Reading mutations in a minibinder against an HxlR-family regulator

The target, a bacterial transcriptional regulator of the HxlR family: MVNDTALPDPSFVFRSDCPSRAILDQIADKWSIMVLAVLLREPHRFNAIKRRLEGVTQRVLTHTLRKLERNGMITRTVIDGRVLGVEYALTPLGRSLHEPLGALLTWTTQRMSEIQQHQQSFDARFST

The starting design, a 63-residue minibinder: SSAREEFIRAQKEYVKTKKQFKKVLKSLPDKEDKSFLQALWEVYKDAMEEKFEKLKKKIKEEQ

Predicted starting complex, target first:
């Protein structure tokens, strides 16, 4: 019999629509992380961000930027210059994602060989 | 100094992580997985560069 104190009460139900899950889903989205990566050093205008993200459509980038702004990860600022425009910049909250995302990188690079071994074993069970 | 020791330790970890990252990135067959891992690397790299700059400042102040 397995005794695992990490398991919740059997009557507990995980919900897919809880608020913390929605934020985690956004942060795990590759376009969101790539936008954050582009903005690490300096603010950028929309088209500059788009040029740095190979394959992103205008619709997907607009949606991604709106979600990041709604969650407080970036700000949108009107700039006054030769051409009126909008710049996007990381907030302190957005920059604070260094820690969790950095930890995810180190875990992934440390454990990928183990994960791939499990994948190979699983795949071998379904080959002739 | 304490800051100098921390800087050396952080540098060693960065080099080790960079090597592991390149190896894992090369092993991934899927372009989407590569792009995701690359984005994580950029965030990690930026955090470590910021850490190195703070430590260099502390070392200079300790002199």
């Amino acid at each position: 019999m397995v005794n695992d104190t990490a398991l919740p009460d059997p009557s507990f139900v995980f919900r897919s629509d809880c608020p913390s899950r929605a934020i985690l889903d956004q942060i795990a989205d590759k376009w969101s992380i790539m936008v954050l990566a582009v903005l690490l050093r300096e603010p950028h205008r929309f088209n500059a961000i788009k040029r740095r993200l190979e394959g992103v459509t205008q619709r997907v980038l607009t949606h991604t930027l709106r979600k990041l702004e709604r969650n407080g990860m970036i700000t949108r600022t009107v700039i006054d210059g030769r051409v009126l425009g909008v710049e996007y910049a990381l907030t302190p909250l957005g920059r604070s994602l260094h820690e969790p995302l950095g930890a995810l990188l180190t875990w992934t690079t440390q454990r990928m060989s183990e994960i791939q071994q499990h994948q190979q074993s699983f795949d071998a069970r379904f080959s002739t | 100094s304490s800051a100098r020791e921390e800087f050396i330790r952080a540098q060693k970890e960065y080099v080790k992580t960079k090597k592991q990252f390149k190896k894992v990135l090369k092993s991934l067959p899927d372009k989407e997985d590569k792009s995701f891992l690359q984005a994580l690397w950029e965030v990690y790299k930026d955090a470590m560069e910021e850490k190195f700059e703070k430590l260099k400042k502390k070392i200079k102040e300790e002199q």

The site was mostly helical. One target stretch, from Arg95 to Gln116, offered His98, Leu101, Gly102, Leu104, Leu105 and several threonines. Another supplied Lys30, Ile33, Met34, Ala37 and Leu40, with Arg41 and Glu54 in loops nearby. The starting binder laid its second helix across this surface, while its first helix met the target around Thr109, Met112 and Gln116.

All structures and outcomes here were computed, so statements about binding describe predicted interface quality and were never checked by experiment. Each candidate was built on, and compared with, the best design so far, called the template. Mutations always refer to the binder.

The first candidate combined Leu40Phe and Asp46Glu, and the calculation disfavored it. In the template, binder Leu40 lay against the target's Ile33, Leu101, Leu104 and Leu105, while binder Asp46 formed a salt bridge with target Arg95. The candidate could not be placed reliably, leaving no new contacts to read. A rigid ring or a longer acid might have upset the fit, but the two effects could not be separated.

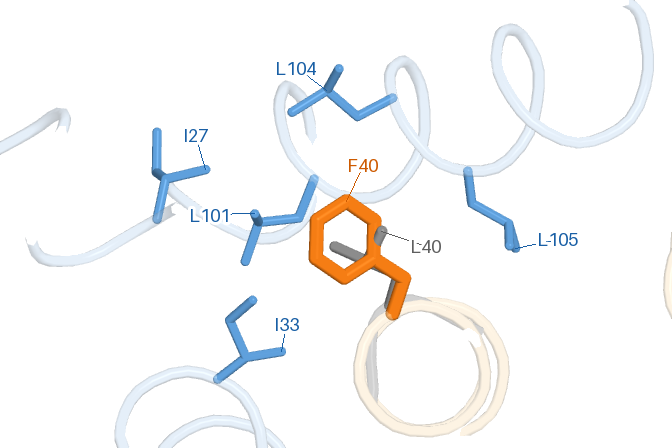
Leu40Phe near target Ile33, Leu101, Leu104 and Leu105, with the old side chain gray, the new one orange and target residues blue. Only one of the repeated predictions is pictured each time, with dashes for its possible hydrogen bonds; some don't hold up in repeat predictions, and the text doesn't count them.

With Phe21Tyr and Ser35Gln, the binder was predicted to bind more tightly. Position 21 only grazed target Leu105 and Thr109 with either ring. Binder Ser35 had hardly reached target Met34, whereas glutamine rested on it and hydrogen-bonded to the target's Lys30 and the backbone of Glu54. Longer polar reach was the likelier source of the gain, although neither mutation was tested alone. Both entered the template.

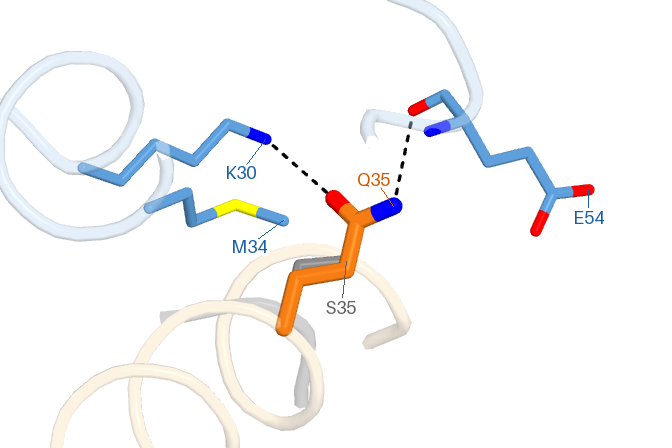
Ser35Gln with target Lys30, Met34 and Glu54.

Asp46Tyr came next, and the modelled interface improved. The aspartate had touched target Leu40 and paired with target Arg95. Tyrosine exchanged that salt bridge for a hydrogen bond to the same arginine and lay against the target's Leu40 and Arg41. Elsewhere, binder Lys31 lost its salt bridge to target Glu54, and binder Gln35 left target Met34. A ring with a polar tip apparently repaid those losses, plausibly because arginines offer surface for packing as well as charge. The mutation was kept.

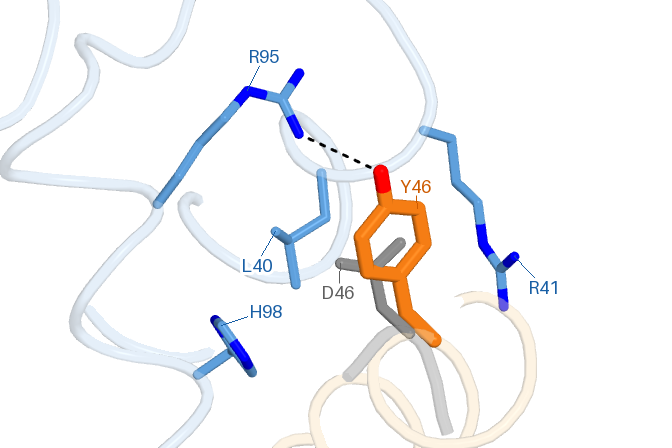
Asp46Tyr among target Leu40, Arg41, Arg95 and His98.

Tyr21Thr together with Tyr44Leu was computed to be strongly unfavorable. Binder Tyr21 had been marginal, but binder Tyr44 had covered the target's Gly102, Leu105 and Thr106. Glycine leaves a shallow opening on a helix that a flat ring can occupy, and leucine may have filled it poorly. This remained an inference, since no dependable pose emerged and two rings were removed at once.

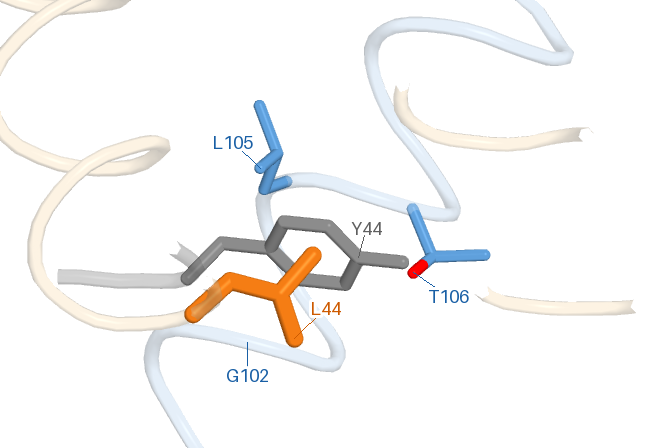
Tyr44Leu beside target Gly102, Leu105 and Thr106.

The calculation favored Gln20Asn with Ala47Ser. Binder Ala47 had simply rested on target His98, while serine hydrogen-bonded to both its side chain and its backbone, adding polar contact with little bulk. Binder Asn20 settled onto target Thr109, which the glutamine had only brushed. Binder Tyr46 also gained contact with target His98, though binder Tyr44 drew away from target Thr106. Either mutation could have helped, and both were carried forward.

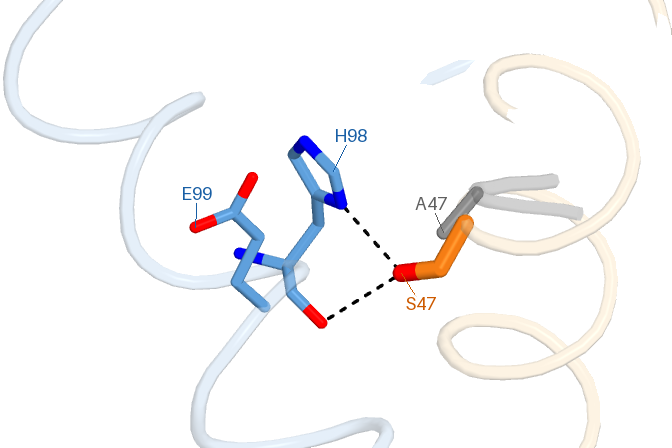
Ala47Ser next to target His98 and Glu99.

Leu40Ile, on its own, was predicted to bind much more weakly. Of the target's Ile33, Leu101, Leu104 and Leu105, which leucine had contacted, isoleucine retained only Leu105. Neighbors shifted too, with binder Val24 leaving target Thr109 and binder Leu37 leaving target Leu105. Isoleucine is just as hydrophobic but branches closer to the backbone, so this patch appeared to be sensitive to shape and reach.

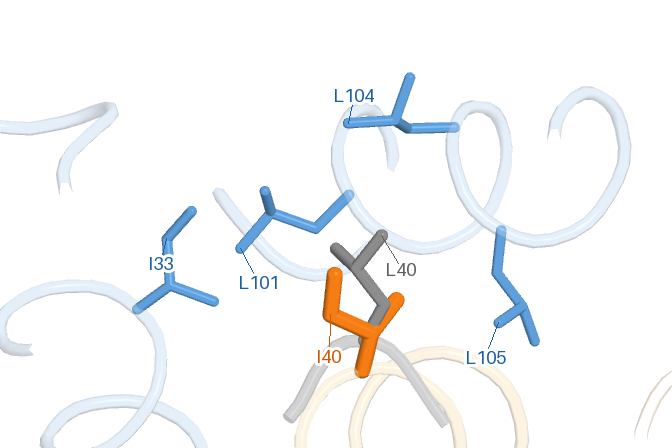
Leu40Ile with target Ile33, Leu101, Leu104 and Leu105.

Under Glu49Pro, the modelled interface deteriorated. Binder Glu49 had made a salt bridge with target Arg41, and proline held no lasting contact. Proline also lacks the backbone hydrogen that a helix needs, and distortion could explain why binder Tyr46 lost its contact with target His98 and binder Ser47 lost its bond to that residue's backbone.

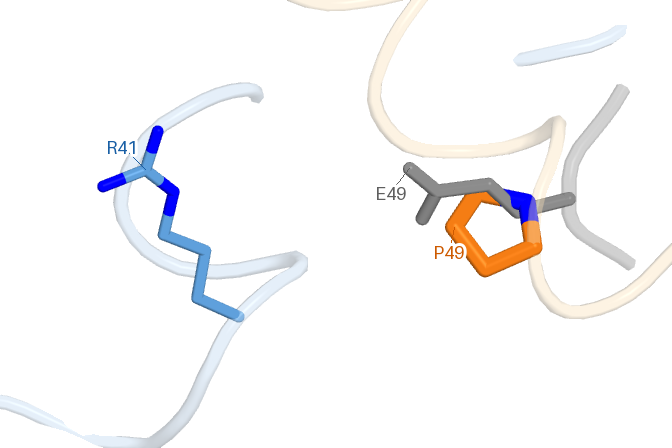
Glu49Pro near target Arg41.

Phe36Arg left predicted binding about the same. The phenylalanine had leaned on the target's Lys30 and Ile33, and arginine instead hydrogen-bonded to the backbone of target Ala28. Binder Gln35 picked up packing on target Lys30 but lost its bond to target Glu54. The exchanges seemed to cancel, suggesting that a long polar side chain could stand in for this ring. The template kept phenylalanine.

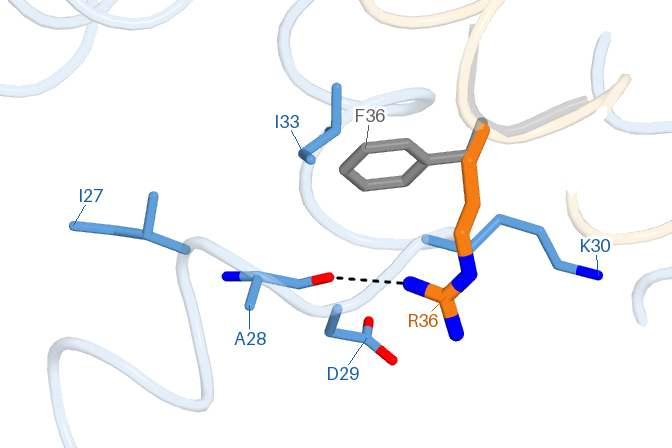
Phe36Arg alongside target Ala28, Lys30 and Ile33.

For Glu32Met, the calculation showed no clear preference. The glutamate's salt bridge with target Lys30 gave way to methionine packing against the target's Lys30, Trp31 and Met34, and binder Gln35 and Phe36 both came into contact with Met34. Nonpolar contact apparently matched the charge pair without surpassing it, and Glu32 stayed.

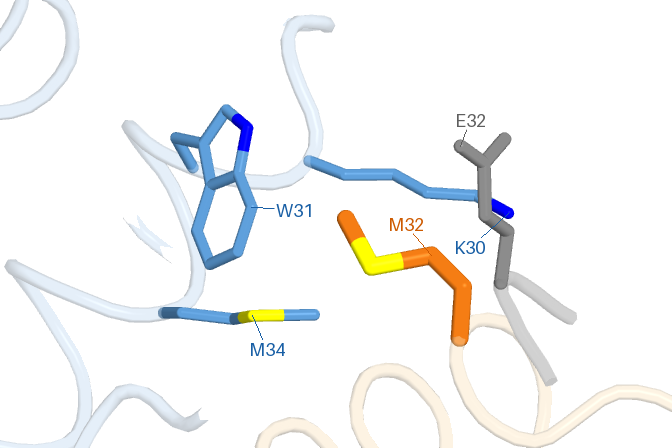
Glu32Met with target Lys30, Trp31 and Met34.

A candidate carrying Lys31Ser and Tyr44Arg was strongly disfavored by the calculation. Serine gave up the faint contact of binder Lys31 with target Glu54. Arginine still lay on the target's Gly102 and Leu105 and added a hydrogen bond to Thr106, so the contacts alone did not explain the drop. A flexible, charged side chain may have been a poor substitute for a ring on this nonpolar surface, though the serine could have contributed.

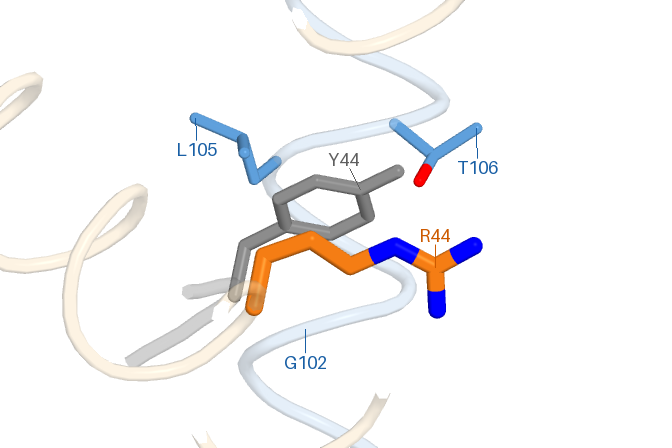
Tyr44Arg over target Gly102, Leu105 and Thr106.

Phe36Asp with Leu37Lys made the modelled interface deteriorate sharply. Binder Phe36 had packed against target Lys30 and Ile33, and binder Leu37 against target Leu105 and Thr108. No trustworthy pose was found for the candidate. Since position 36 had accepted arginine, charge alone was an incomplete explanation. Aspartate may have been too short, or lysine costly to bury beside the target's leucine.

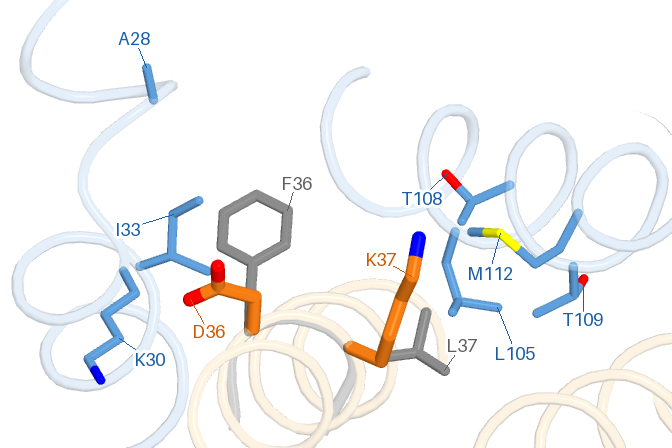
Phe36Asp and Leu37Lys laid onto the earlier design's pose, near target Lys30, Ile33, Leu105 and Thr108.

The single mutation Asn20Tyr was computed to be unfavorable. Both side chains touched target Thr109, and nothing else changed in the contacts, which therefore offered no explanation. The larger ring had found no additional partner.

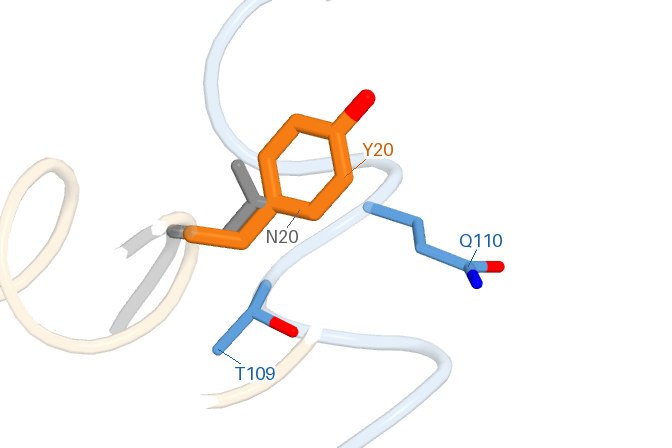
Asn20Tyr beside target Thr109 and Gln110.

Leu40Trp and Val43Ile together gave a candidate predicted to bind more tightly. Binder Trp40 kept the leucine's contacts with target Leu104 and Leu105, let go of Ile33, reached Thr108 and hydrogen-bonded to the backbone of Leu101. Binder Ile43 touched the same target residues as valine had: Ala37, Leu40, His98 and Leu101. Binder Thr17 gained contact with target Thr106, while the losses included binder Ser27's bond to target Gln116. Tryptophan's broad ring and hydrogen-bond donor offered a plausible explanation, but isoleucine may also have filled its space better. The pair became part of the template.

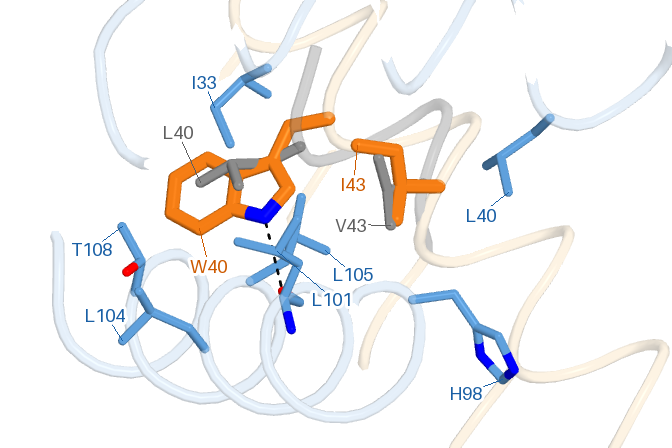
Val43Ile and Leu40Trp among target Ile33, Leu40, His98, Leu101, Leu104, Leu105 and Thr108.

Trp40Phe, paired with Glu42Tyr, was computed to be highly unfavorable. Phenylalanine returned to the target residues that leucine had touched, including Ile33, but lost the contact with target Thr108 and could not donate the hydrogen bond to target Leu101. Binder position 42 remained barely involved, just skimming target Arg41. This pointed to the value of tryptophan, although phenylalanine was never tested at position 40 without a second mutation.

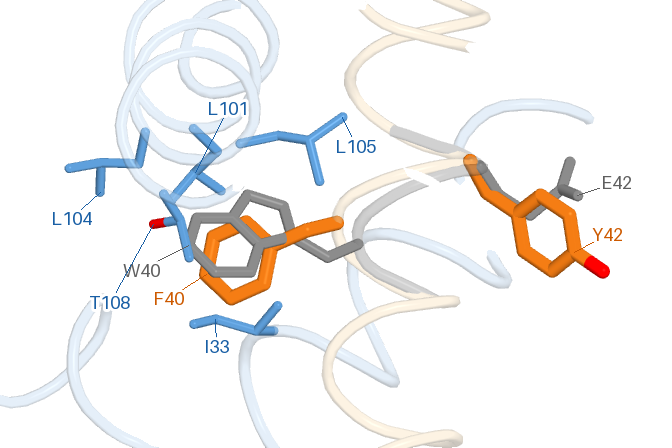
Trp40Phe with target Ile33, Leu101, Leu104, Leu105 and Thr108.

When Asn20Tyr was combined with Glu50Asn, the binder was predicted to bind more weakly. Tyrosine now reached target Gln110 as well as Thr109, and binder Asn50 replaced the glutamate's packing on target His98 with a hydrogen bond. These contacts did not account for the decline. Asn20Tyr had already been disfavored alone, so the effect of the asparagine at position 50 stayed uncertain.

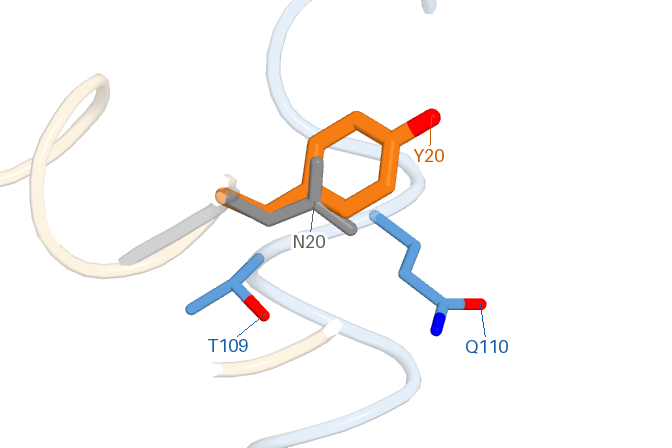
Asn20Tyr near target Thr109 and Gln110.

The calculation heavily disfavored Glu13Val with Tyr46Lys. Binder Glu13 had scarcely met target Thr106, whereas binder Tyr46 had packed against the target's Leu40, Arg41, Arg95 and His98 and hydrogen-bonded to Arg95. The candidate had no reliable placement. Removing that ring and putting a positive charge between arginines seemed the more probable cause.

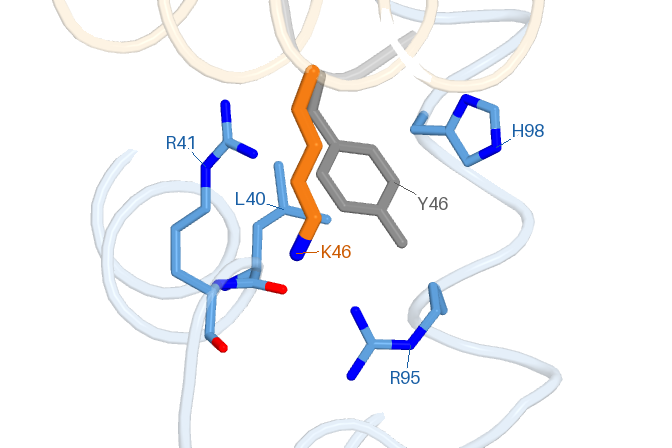
Tyr46Lys laid onto the earlier design's pose, among target Leu40, Arg41, Arg95 and His98.

Gln35Tyr plus Tyr44Asn led to much weaker predicted binding. Binder Tyr35 packed on and hydrogen-bonded to target Glu54 but gave up the glutamine's contact with target Met34. Binder Asn44 stayed on target Gly102 and Leu105, adding hydrogen bonds to the Gly102 backbone and to Thr106. Meanwhile, binder Val24 lost target Thr109 and binder Trp40 lost target Thr108. As with arginine, new hydrogen bonds at position 44 did not rescue a candidate lacking the ring, though the change at 35 could share the responsibility.

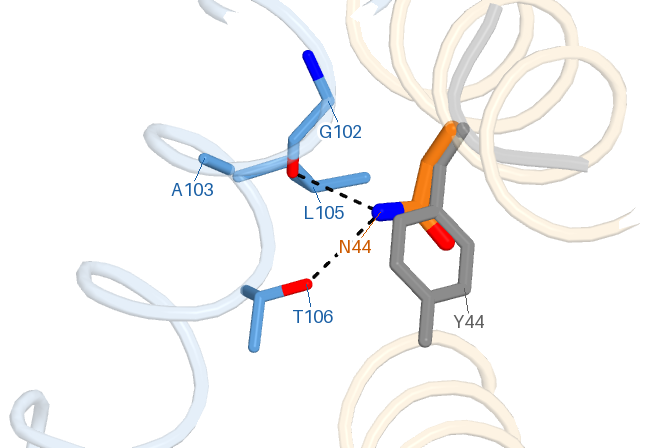
Tyr44Asn against target Gly102, Leu105 and Thr106.

With Thr17Ser and Ser47Arg, the modelled interface deteriorated markedly. Serine at 17 lost the threonine's contact with target Thr106. Binder Arg47 gave up the hydrogen bond to target His98, spread over the target's His98, Glu99, Gly102 and Ala103, and formed a salt bridge with Glu99. However, binder Trp40 lost its bond to target Leu101 and its contact with Thr108, and binder Val24 left target Thr109. The bulky arginine may have shifted the helix, gaining local contacts at the expense of central ones.

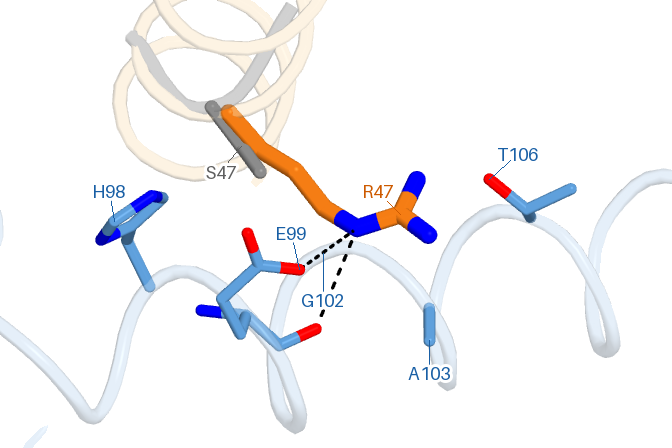
Ser47Arg with target His98, Glu99, Gly102 and Ala103.

Asn20Lys with Phe36Ser was computed to be very unfavorable. The template had rested Asn20 on target Thr109 and Phe36 on target Lys30 and Ile33, and the candidate yielded no credible pose. Serine, like aspartate, may have been too short to do what phenylalanine or arginine did at position 36, but the lysine could not be excluded as a cause.

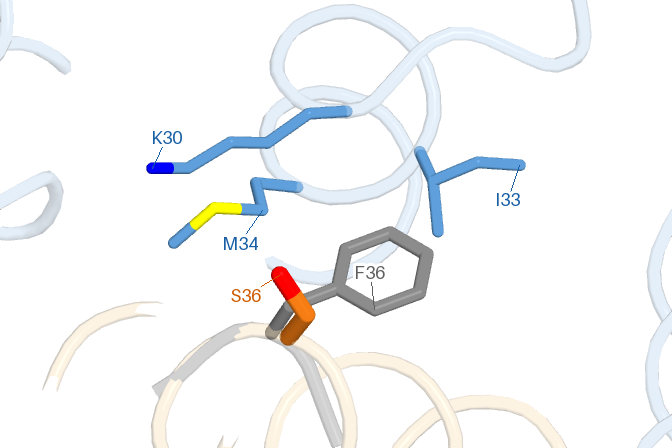
Phe36Ser laid onto the earlier design's pose, near target Lys30, Ile33 and Met34.

The best design overall was the template carrying Gln20Asn, Phe21Tyr, Ser35Gln, Leu40Trp, Val43Ile, Asp46Tyr and Ala47Ser. It was predicted to bind far more tightly than the starting design, and its interface was modelled with confidence.

Its sequence: SSAREEFIRAQKEYVKTKKNYKKVLKSLPDKEDKQFLQAWWEIYKYSMEEKFEKLKKKIKEEQ

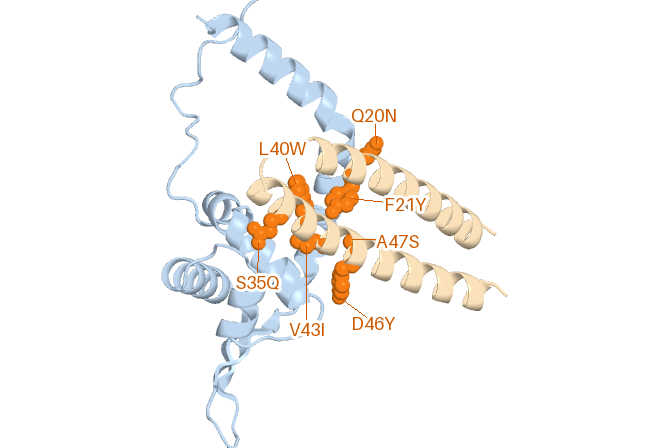
The whole final complex, with the target pale blue, the binder pale orange and side chains that differ from the start as orange spheres.

For this target, the predictions favored a helix anchored by large, well-fitted side chains. Binder position 40 did best with tryptophan, packed on target Leu104, Leu105 and Thr108 and bonded to the Leu101 backbone, with isoleucine at 43 beside it. Tyrosine was preferred at binder position 44, over target Gly102 and Leu105, and at 46, among target Arg41, Arg95 and His98. Around this core, the favored binder had a small serine at 47 for target His98, glutamine at 35 for target Met34 and Glu54, and glutamate at 49 for target Arg41. Binder position 36 accepted phenylalanine or arginine, and 32 accepted glutamate or methionine.

The calculations argued most directly against isoleucine at binder position 40, proline at 49 and tyrosine at 20. Less certainly, because the mutations came in pairs, they disfavored phenylalanine at 40, loss of the ring at 44, lysine at 37 or 46, short side chains at 36 and bulk at 47. Added hydrogen bonds and salt bridges did not improve predicted binding when the central packing suffered.